# Substitutions in a minibinder against ubiquitin-conjugating enzyme E2 G2

A tryptophan on a β-strand is the most distinctive residue of this site on ubiquitin-conjugating enzyme E2 G2. Around it lie an acidic loop and the end of the target's last helix, which runs into a short tail.

Target sequence: MAQEEERTLQLTIVVLRIWGPEDTCFECGVFPAILSFPLDYPLSPPKMRFTCEMFHPNIYPDGRVCISILHAPGDDPMGYESSAERWSPVQSVEKILLSVVSMLAEPNDESGANVDASKMWREDREQFNKIARQTVQKSLGL

The binder is a helical protein of 90 residues, with this starting sequence: DEELRRLYDEAKAMVDAGDKDKEAMLDLLAKIIDYLERKVESGEASDLDKEALKVFRRMYRMLKKKGVSDEEKEYLGNLYLKKVERLMEQ

Predicted structure:
């Protein structure tokens, strides 16, 4: 029953709390996110969305995370470099989380899901850090 | 955990009073970290204790860094203590 019906009819969802990396403007932040697993996981990658306010070049304003490891080689919405690591069935949730933490620390400003954040990261780092710190404070209820 | 609460309250009081004595804060953080590490080693640590240990270790490392301004250390120190407060209020 119910477990078999769930597997055939629904996505599996994992709720996460992503800690902002040390030595970045996201330090101290606790950012809630959801991983949604397709029925054919691990053949297809999960989708990741932050459920809190984020300001980052590789995170859409609605929270969807856009990094190469979450896209199979034939699924390239951002024109990732050919050398960028893509999804494959041998990737793990741990590798996804490491990539997300790396993304927070070192944005890919050439593949911007958030154009305003990408431009600010390149051209006005001080203002970028100020806005990012506001999201950190909000994640802590400040 | 009354001892963790007491040690946290001491750290919070130093921050709230505007105490700029970094060596005193580092000494207090070292005591907190040692207390929690012993609790982990004995198998008595809760999930909260393990999470708090991670936070206090990050705070300790941040305060020891060179090249970080006093203002930045104060900002981050306040945020780290807020993070512990949120854990303890669950």
């Amino acid at each position: 029953m119910a477990q078999e019906e769930e597997r055939t009819l629904q996505l599996t969802i994992v709720v996460l709390r992503i800690w902002g990396p040390e030595d970045t403007c996201f330090e101290c932040g606790v950012f809630p996110a959801i991983l949604s697993f397709p029925l054919d996981y691990p053949l297809s990658p999960p989708k990741m969305r932050f459920t809190c306010e984020m300001f980052h070049p590789n995170i859409y304003p609605d929270g969807r995370v856009c990094i190469s490891i979450l896209h199979a080689p034939g699924d390239d919405p951002m024109g990732y470099e050919s050398s960028a690591e893509r999804w494959s069935p041998v990737q793990s949730v741990e590798k996804i989380l490491l990539s997300v933490v790396s993304m927070l620390a070192e944005p890919n400003d050439e593949s911007g899901a958030n154009v305003d954040a990408s431009k600010m990261w390149r051209e006005d780092r001080e203002q970028f850090n100020k806005i990012a710190r506001q999201t950190v404070q909000k994640s802590l209820g400040l | 955990d009354e001892e963790l609460r007491r040690l946290y309250d001491e750290a919070k009081a130093m921050v709230d009073a505007g105490d700029k004595d970094k060596e005193a804060m580092l000494d207090l953080l070292a005591k907190i970290i040692d207390y929690l590490e012993r609790k982990v080693e004995s198998g008595e640590a809760s999930d909260l204790d393990k999470e708090a240990l991670k936070v206090f270790r990050r705070m300790y490392r941040m305060l020891k860094k060179k090249g970080v301004s006093d203002e930045e250390k104060e900002y981050l120190g306040n945020l780290y203590l807020k993070k512990v407060e949120r854990l303890m209020e669950q």

All structures and binding outcomes described here are computed rather than measured. In the starting model, binder helix 3 faces target W19 and E22, the following loop reaches target D23, and helix 4 lies along target E27, C28 and the C-terminal region. Each variant carries one substitution in the template, meaning the best binder design up to that point.

## 1. R to L at position 61

Under this substitution, the interface is predicted to become much weaker. Binder R61, on helix 3, forms a salt bridge with target E22, whereas the leucine variant cannot be placed reliably on the target. Leucine is shorter and uncharged, so loss of the charge pairing is a likely cause.

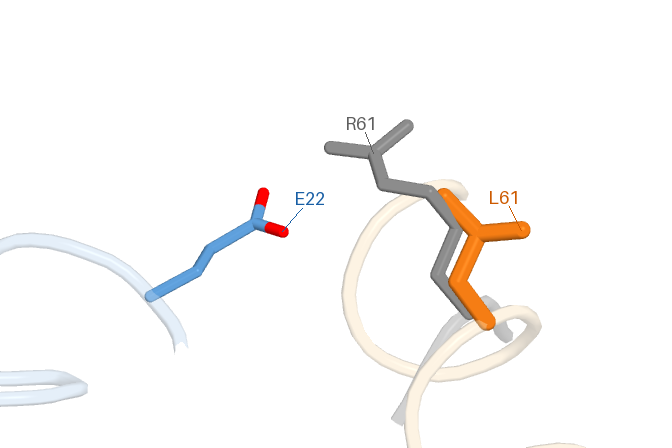
R to L at position 61 beside target E22, with the variant laid onto the template's pose, the old side chain in gray, the new one in orange and target residues in blue. The close-ups each come from a single predicted structure, whose polar contacts are dashed; the text goes by what most predictions agree on, which may be fewer bonds.

## 2. R to E at position 61

Following this charge reversal, the target is expected to be bound far less well than by the template. No dependable binding mode emerges. An acid replaces the arginine that pairs with target E22, plausibly turning attraction into repulsion.

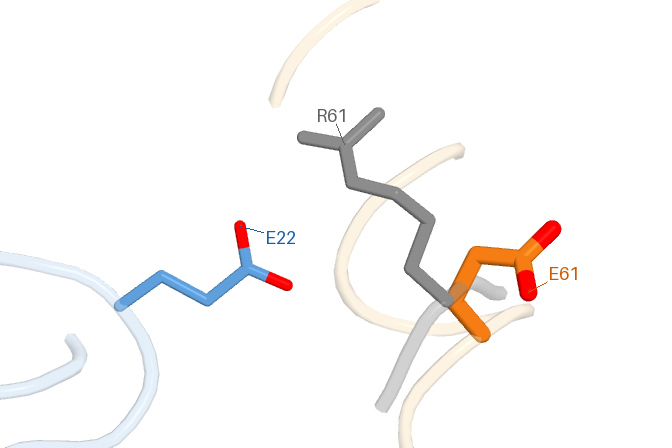
R to E at position 61, with target E22.

## 3. L to V at position 76

Valine at position 76 makes predicted binding much weaker. Binder L76, on helix 4, rests against target E27, and the variant's placement is uncertain. Valine has less reach, and its β-branching suits helices poorly; either property could contribute.

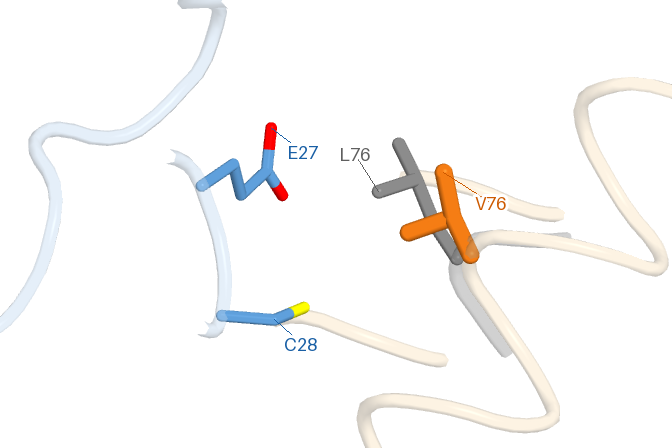
L to V at position 76, with target E27 and C28.

## 4. R to K at position 58

Given lysine at position 58, the variant is expected to fall far short of the template. Binder R58, on helix 3, lies against target W19 and E22, forms a salt bridge with E22 and donates a hydrogen bond to the backbone of target G20. The variant yields no trustworthy complex. Since lysine keeps the charge, the site probably depends on arginine's flat guanidinium group, which can rest on an aromatic ring while hydrogen bonding in several directions.

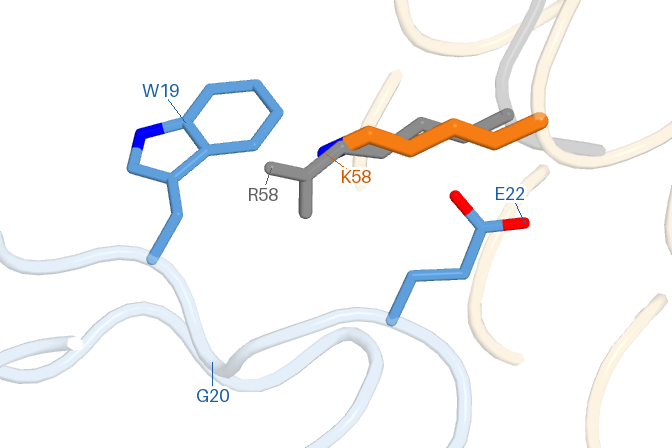
R to K at position 58, with target W19, G20 and E22.

## 5. K to R at position 65

With arginine at position 65, the modelled interface becomes much stronger. Binder K65, in the loop after helix 3, forms a salt bridge with target D23. R65 keeps that bridge, packs against D23 and also pairs with target E27. Its longer side chain and broader charged group appear better suited to spanning these acids. This variant becomes the template.

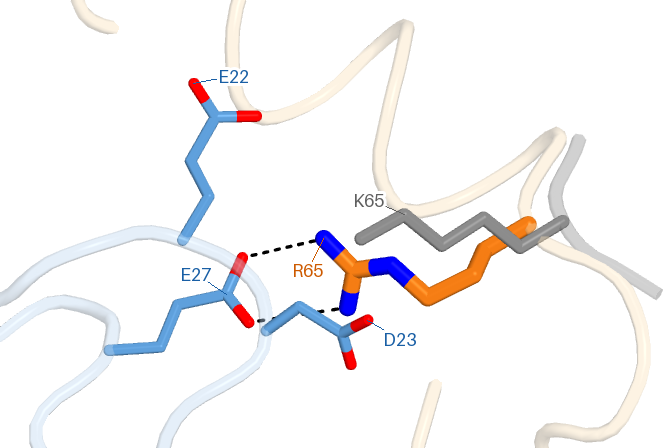
K to R at position 65, with target E22, D23 and E27.

## 6. Y to W at position 80

After this substitution, the target is predicted to be bound far more weakly than by the template. Binder Y80, on helix 4, hydrogen bonds to target E27 and sits against E27 and C28. How the tryptophan variant would dock is unresolved. The larger ring lacks tyrosine's hydroxyl and may reproduce neither its fit nor its hydrogen bond.

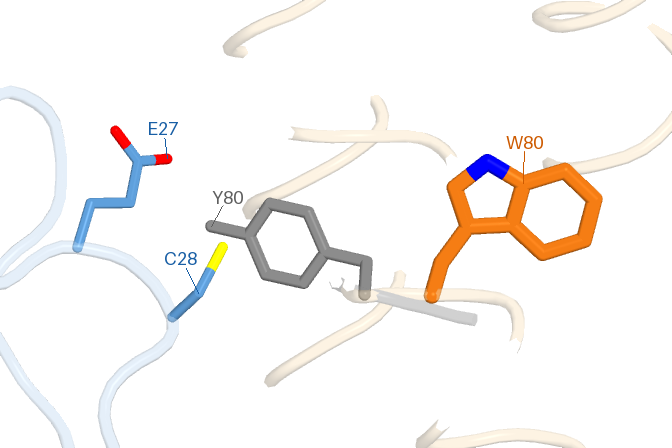
Y to W at position 80, with the variant laid onto the template's pose beside target E27 and C28.

## 7. L to G at position 87

Glycine at position 87 greatly weakens computed binding. Binder L87 only grazes target R17, yet the variant has no reliable docked arrangement, so the contacts do not explain the size of the loss. Glycine may instead destabilize helix 4 or remove packing within the binder.

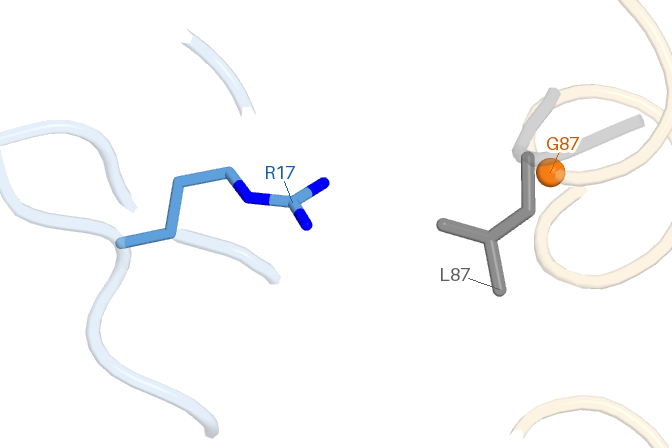
L to G at position 87, with target R17.

## 8. L to F at position 76

Given phenylalanine at position 76, the variant is expected to trail the template by a wide margin. Binder L76 contacts target E27, but the model cannot place the variant with confidence. As both the smaller valine and the larger phenylalanine fare badly, this position seems to favor leucine's particular shape over hydrophobicity alone.

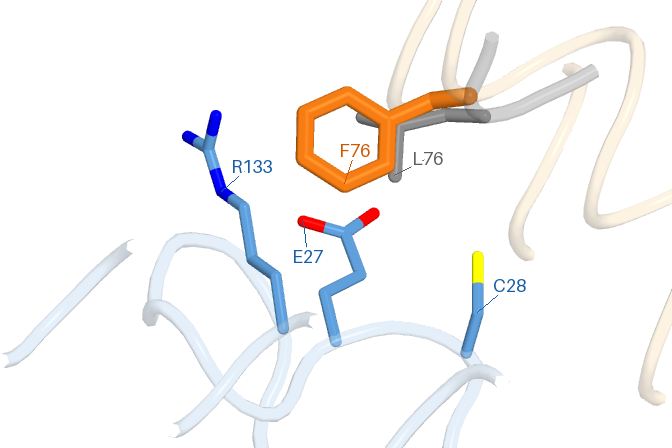
L to F at position 76, with target E27, C28 and R133.

## 9. R to D at position 61

Under this substitution, the predicted interface becomes far weaker. The salt bridge from binder R61 to target E22 gives way to an aspartate close to that same acid, and binder Y75 loses the hydrogen bond it makes to target Q137 in the template. Together with the leucine and glutamate variants, this suggests that position 61 needs a positive charge.

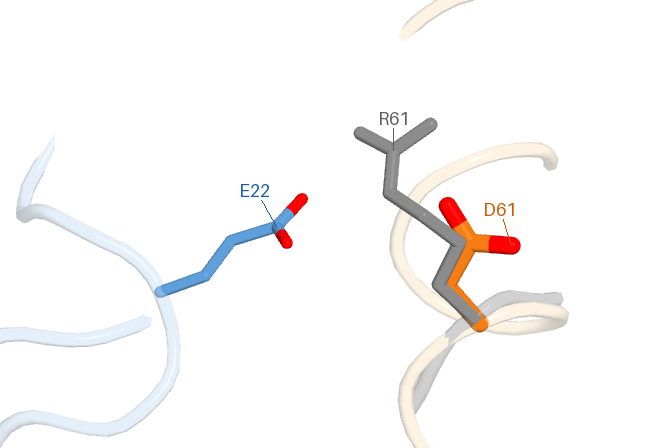
R to D at position 61, with target E22.

## 10. K to G at position 82

Following the change to glycine, the target is expected to be held much less well than by the template. Binder K82, on helix 4, leans on target L142, presumably through its hydrocarbon stem. No convincing pose is found for the variant. Glycine removes that surface and may also loosen the helix, and these effects cannot be separated here.

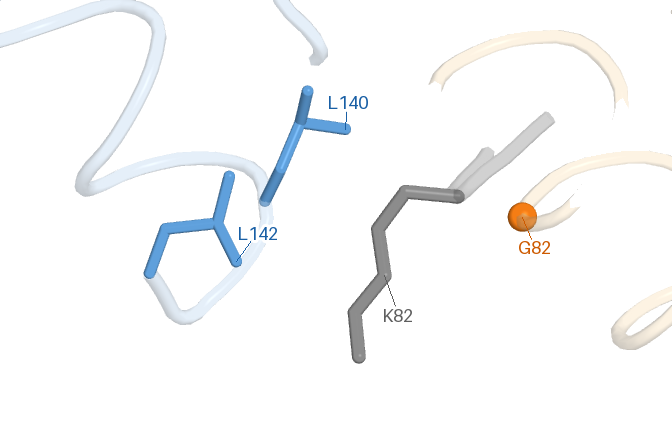
K to G at position 82, with the variant laid onto the template's pose beside target L140 and L142.

## 11. L to F at position 79

Phenylalanine at position 79 makes modelled binding much weaker. Binder L79, on helix 4, nestles against target C28 and L140, while the variant's orientation on the target is in doubt. A rigid aromatic ring may be too bulky for this nonpolar patch.

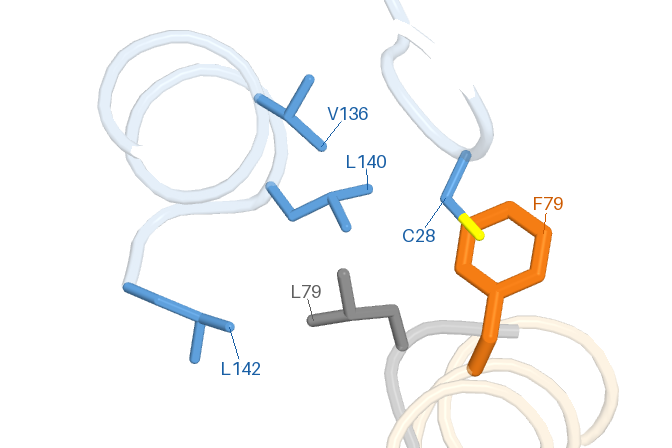
L to F at position 79, with the variant laid onto the template's pose beside target C28, V136, L140 and L142.

## 12. Y to E at position 75

Given glutamate at position 75, the variant is expected to fall short of the template. Binder Y75, on helix 4, lies against target R133 and hydrogen bonds to target Q137, whereas E75 only brushes them. Salt bridges from binder E51 to target R17 and from binder E72 to target R133 also disappear. An acid might seem a natural partner for R133, but no such pairing forms from this position.

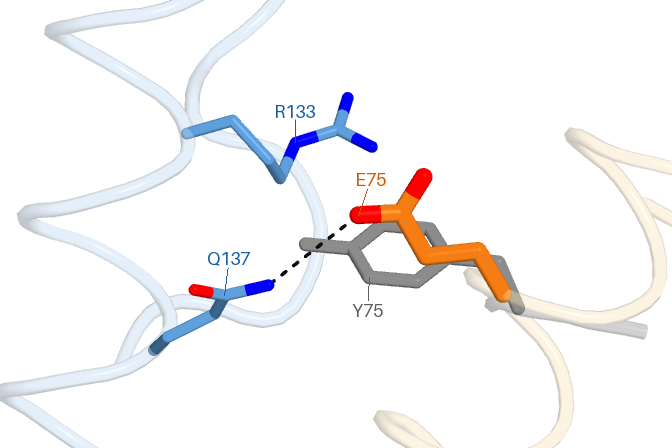
Y to E at position 75, with target R133 and Q137.

## 13. L to I at position 79

With isoleucine at position 79, the interface is predicted to weaken sharply. The template's leucine contacts target C28 and L140, but its isomer gives no well-defined complex. Size is unchanged, so this result and the phenylalanine variant together point to a requirement for leucine's shape.

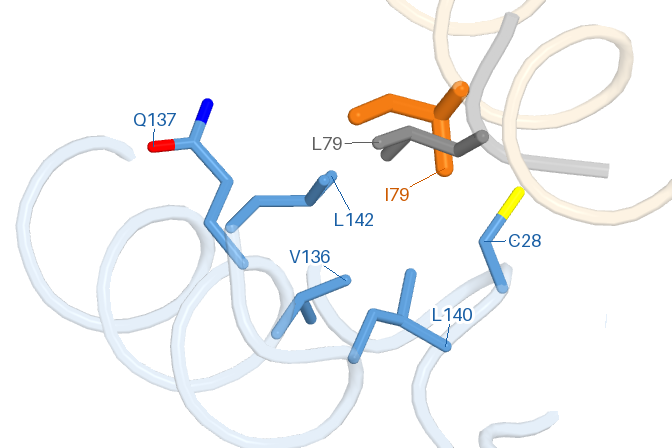
L to I at position 79, with target C28, V136, Q137, L140 and L142.

## 14. K to E at position 54

Following this charge reversal, the target is predicted to be bound better than by the template. Both lysine and glutamate rest on target W19 from helix 3, but the binder shifts. Binder E51 gains contact with target V30, and binder V55 with target L140. Binder R58 trades its packing and salt bridge with target E22 for a hydrogen bond to the backbone of target E27, and binder Y75 loses its hydrogen bond to target Q137. The gain may come from this rearrangement, since the local contact does not explain it. E54 joins R65 in the template.

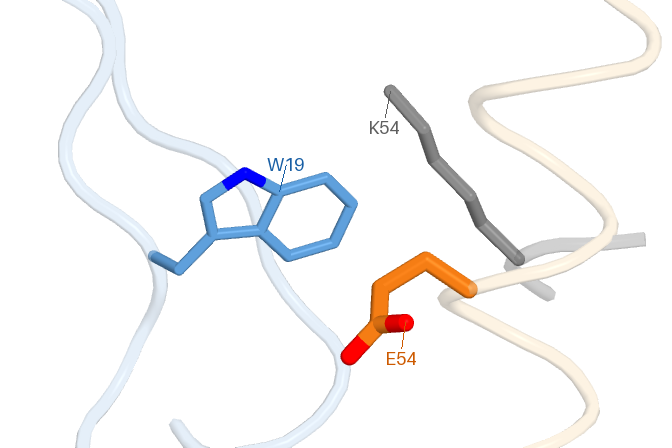
K to E at position 54 beside target W19, with the old binder laid onto the new pose.

## 15. R to K at position 86

Lysine at position 86 leaves predicted binding about the same. In the current template, binder R86 on helix 4 hydrogen bonds to the backbone of target G141. K86 keeps that bond and adds contact with target L142, suggesting that either long, basic donor serves. The template retains R86.

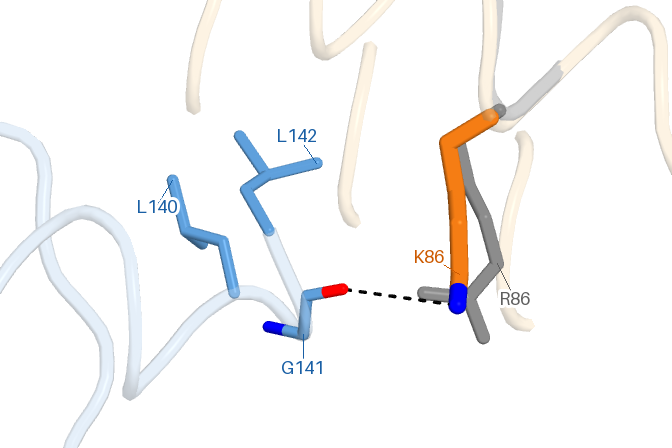
R to K at position 86, with target L140, G141 and L142.

## 16. Y to Q at position 75

Given glutamine at position 75, the variant is expected to surpass the template. Binder Y75 rests on target R133, while Q75 makes no persistent contact with the target. The pose shifts, and binder R58 regains its packing and salt bridge with target E22. Meanwhile, binder E51 leaves target W19 and V30, binder V55 leaves target L140, and binder E54 approaches the like-charged target E22.

The benefit is probably indirect, perhaps through the restored R58 contacts. The contrast with glutamate at this position may reflect charge, although the templates also differ. Q75 is carried forward.

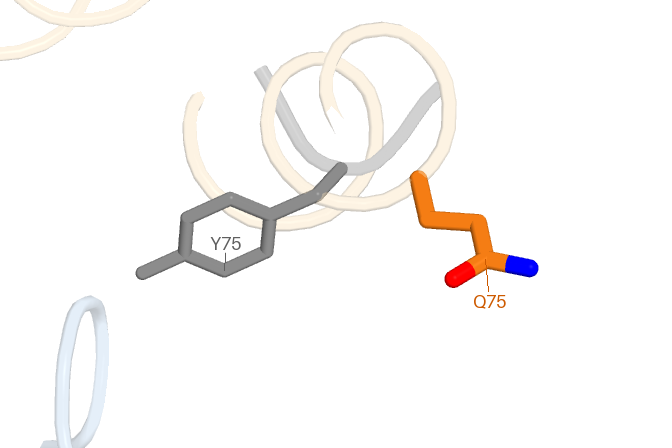
Y to Q at position 75, with the old binder laid onto the new pose and no target residue near enough to be drawn.

## The best design and what the target favors

The best design is variant 16, which combines K to E at position 54, K to R at position 65 and Y to Q at position 75. It is predicted to bind far better than the starting design, and its interface is modelled with confidence.

Final sequence: DEELRRLYDEAKAMVDAGDKDKEAMLDLLAKIIDYLERKVESGEASDLDKEALEVFRRMYRMLKRKGVSDEEKEQLGNLYLKKVERLMEQ

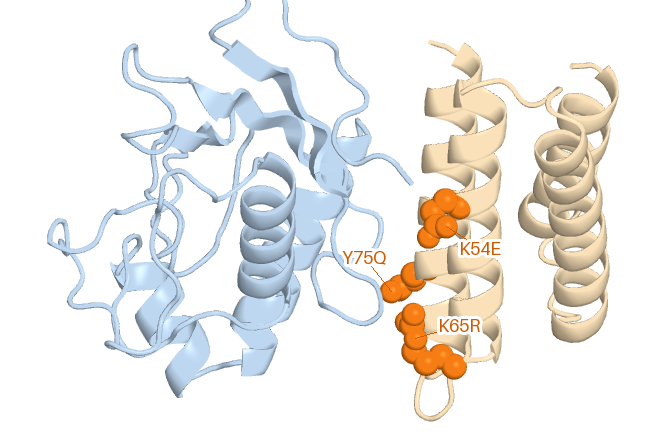
The whole final complex, with the target in pale blue, the binder in pale orange and the side chains that differ from the start as orange spheres.

The predictions favor binder arginines at positions 58, 61 and 65, facing the acidic loop of target E22, D23 and E27. Target W19 is covered by binder E54, V55, R58 and K83, while binder E51 pairs with target R17. On helix 4, the models prefer leucine at 79 against target C28 and L140, tyrosine at 80 to hydrogen bond with target E27, lysine at 82 against target L142, and arginine or lysine at 86 for the backbone of the target's tail. Glutamate at 54 and glutamine at 75 appear to help through the overall pose. Leucines at 76 and 87 are best kept, although neither is among the final design's main contacts.

The predictions disfavor removing or reversing the charge at binder position 61, placing glutamate at 75, and introducing glycine at 82 or 87. They also caution against seemingly conservative substitutions: lysine at 58, tryptophan at 80, valine or phenylalanine at 76, and isoleucine or phenylalanine at 79 all carry a large predicted cost.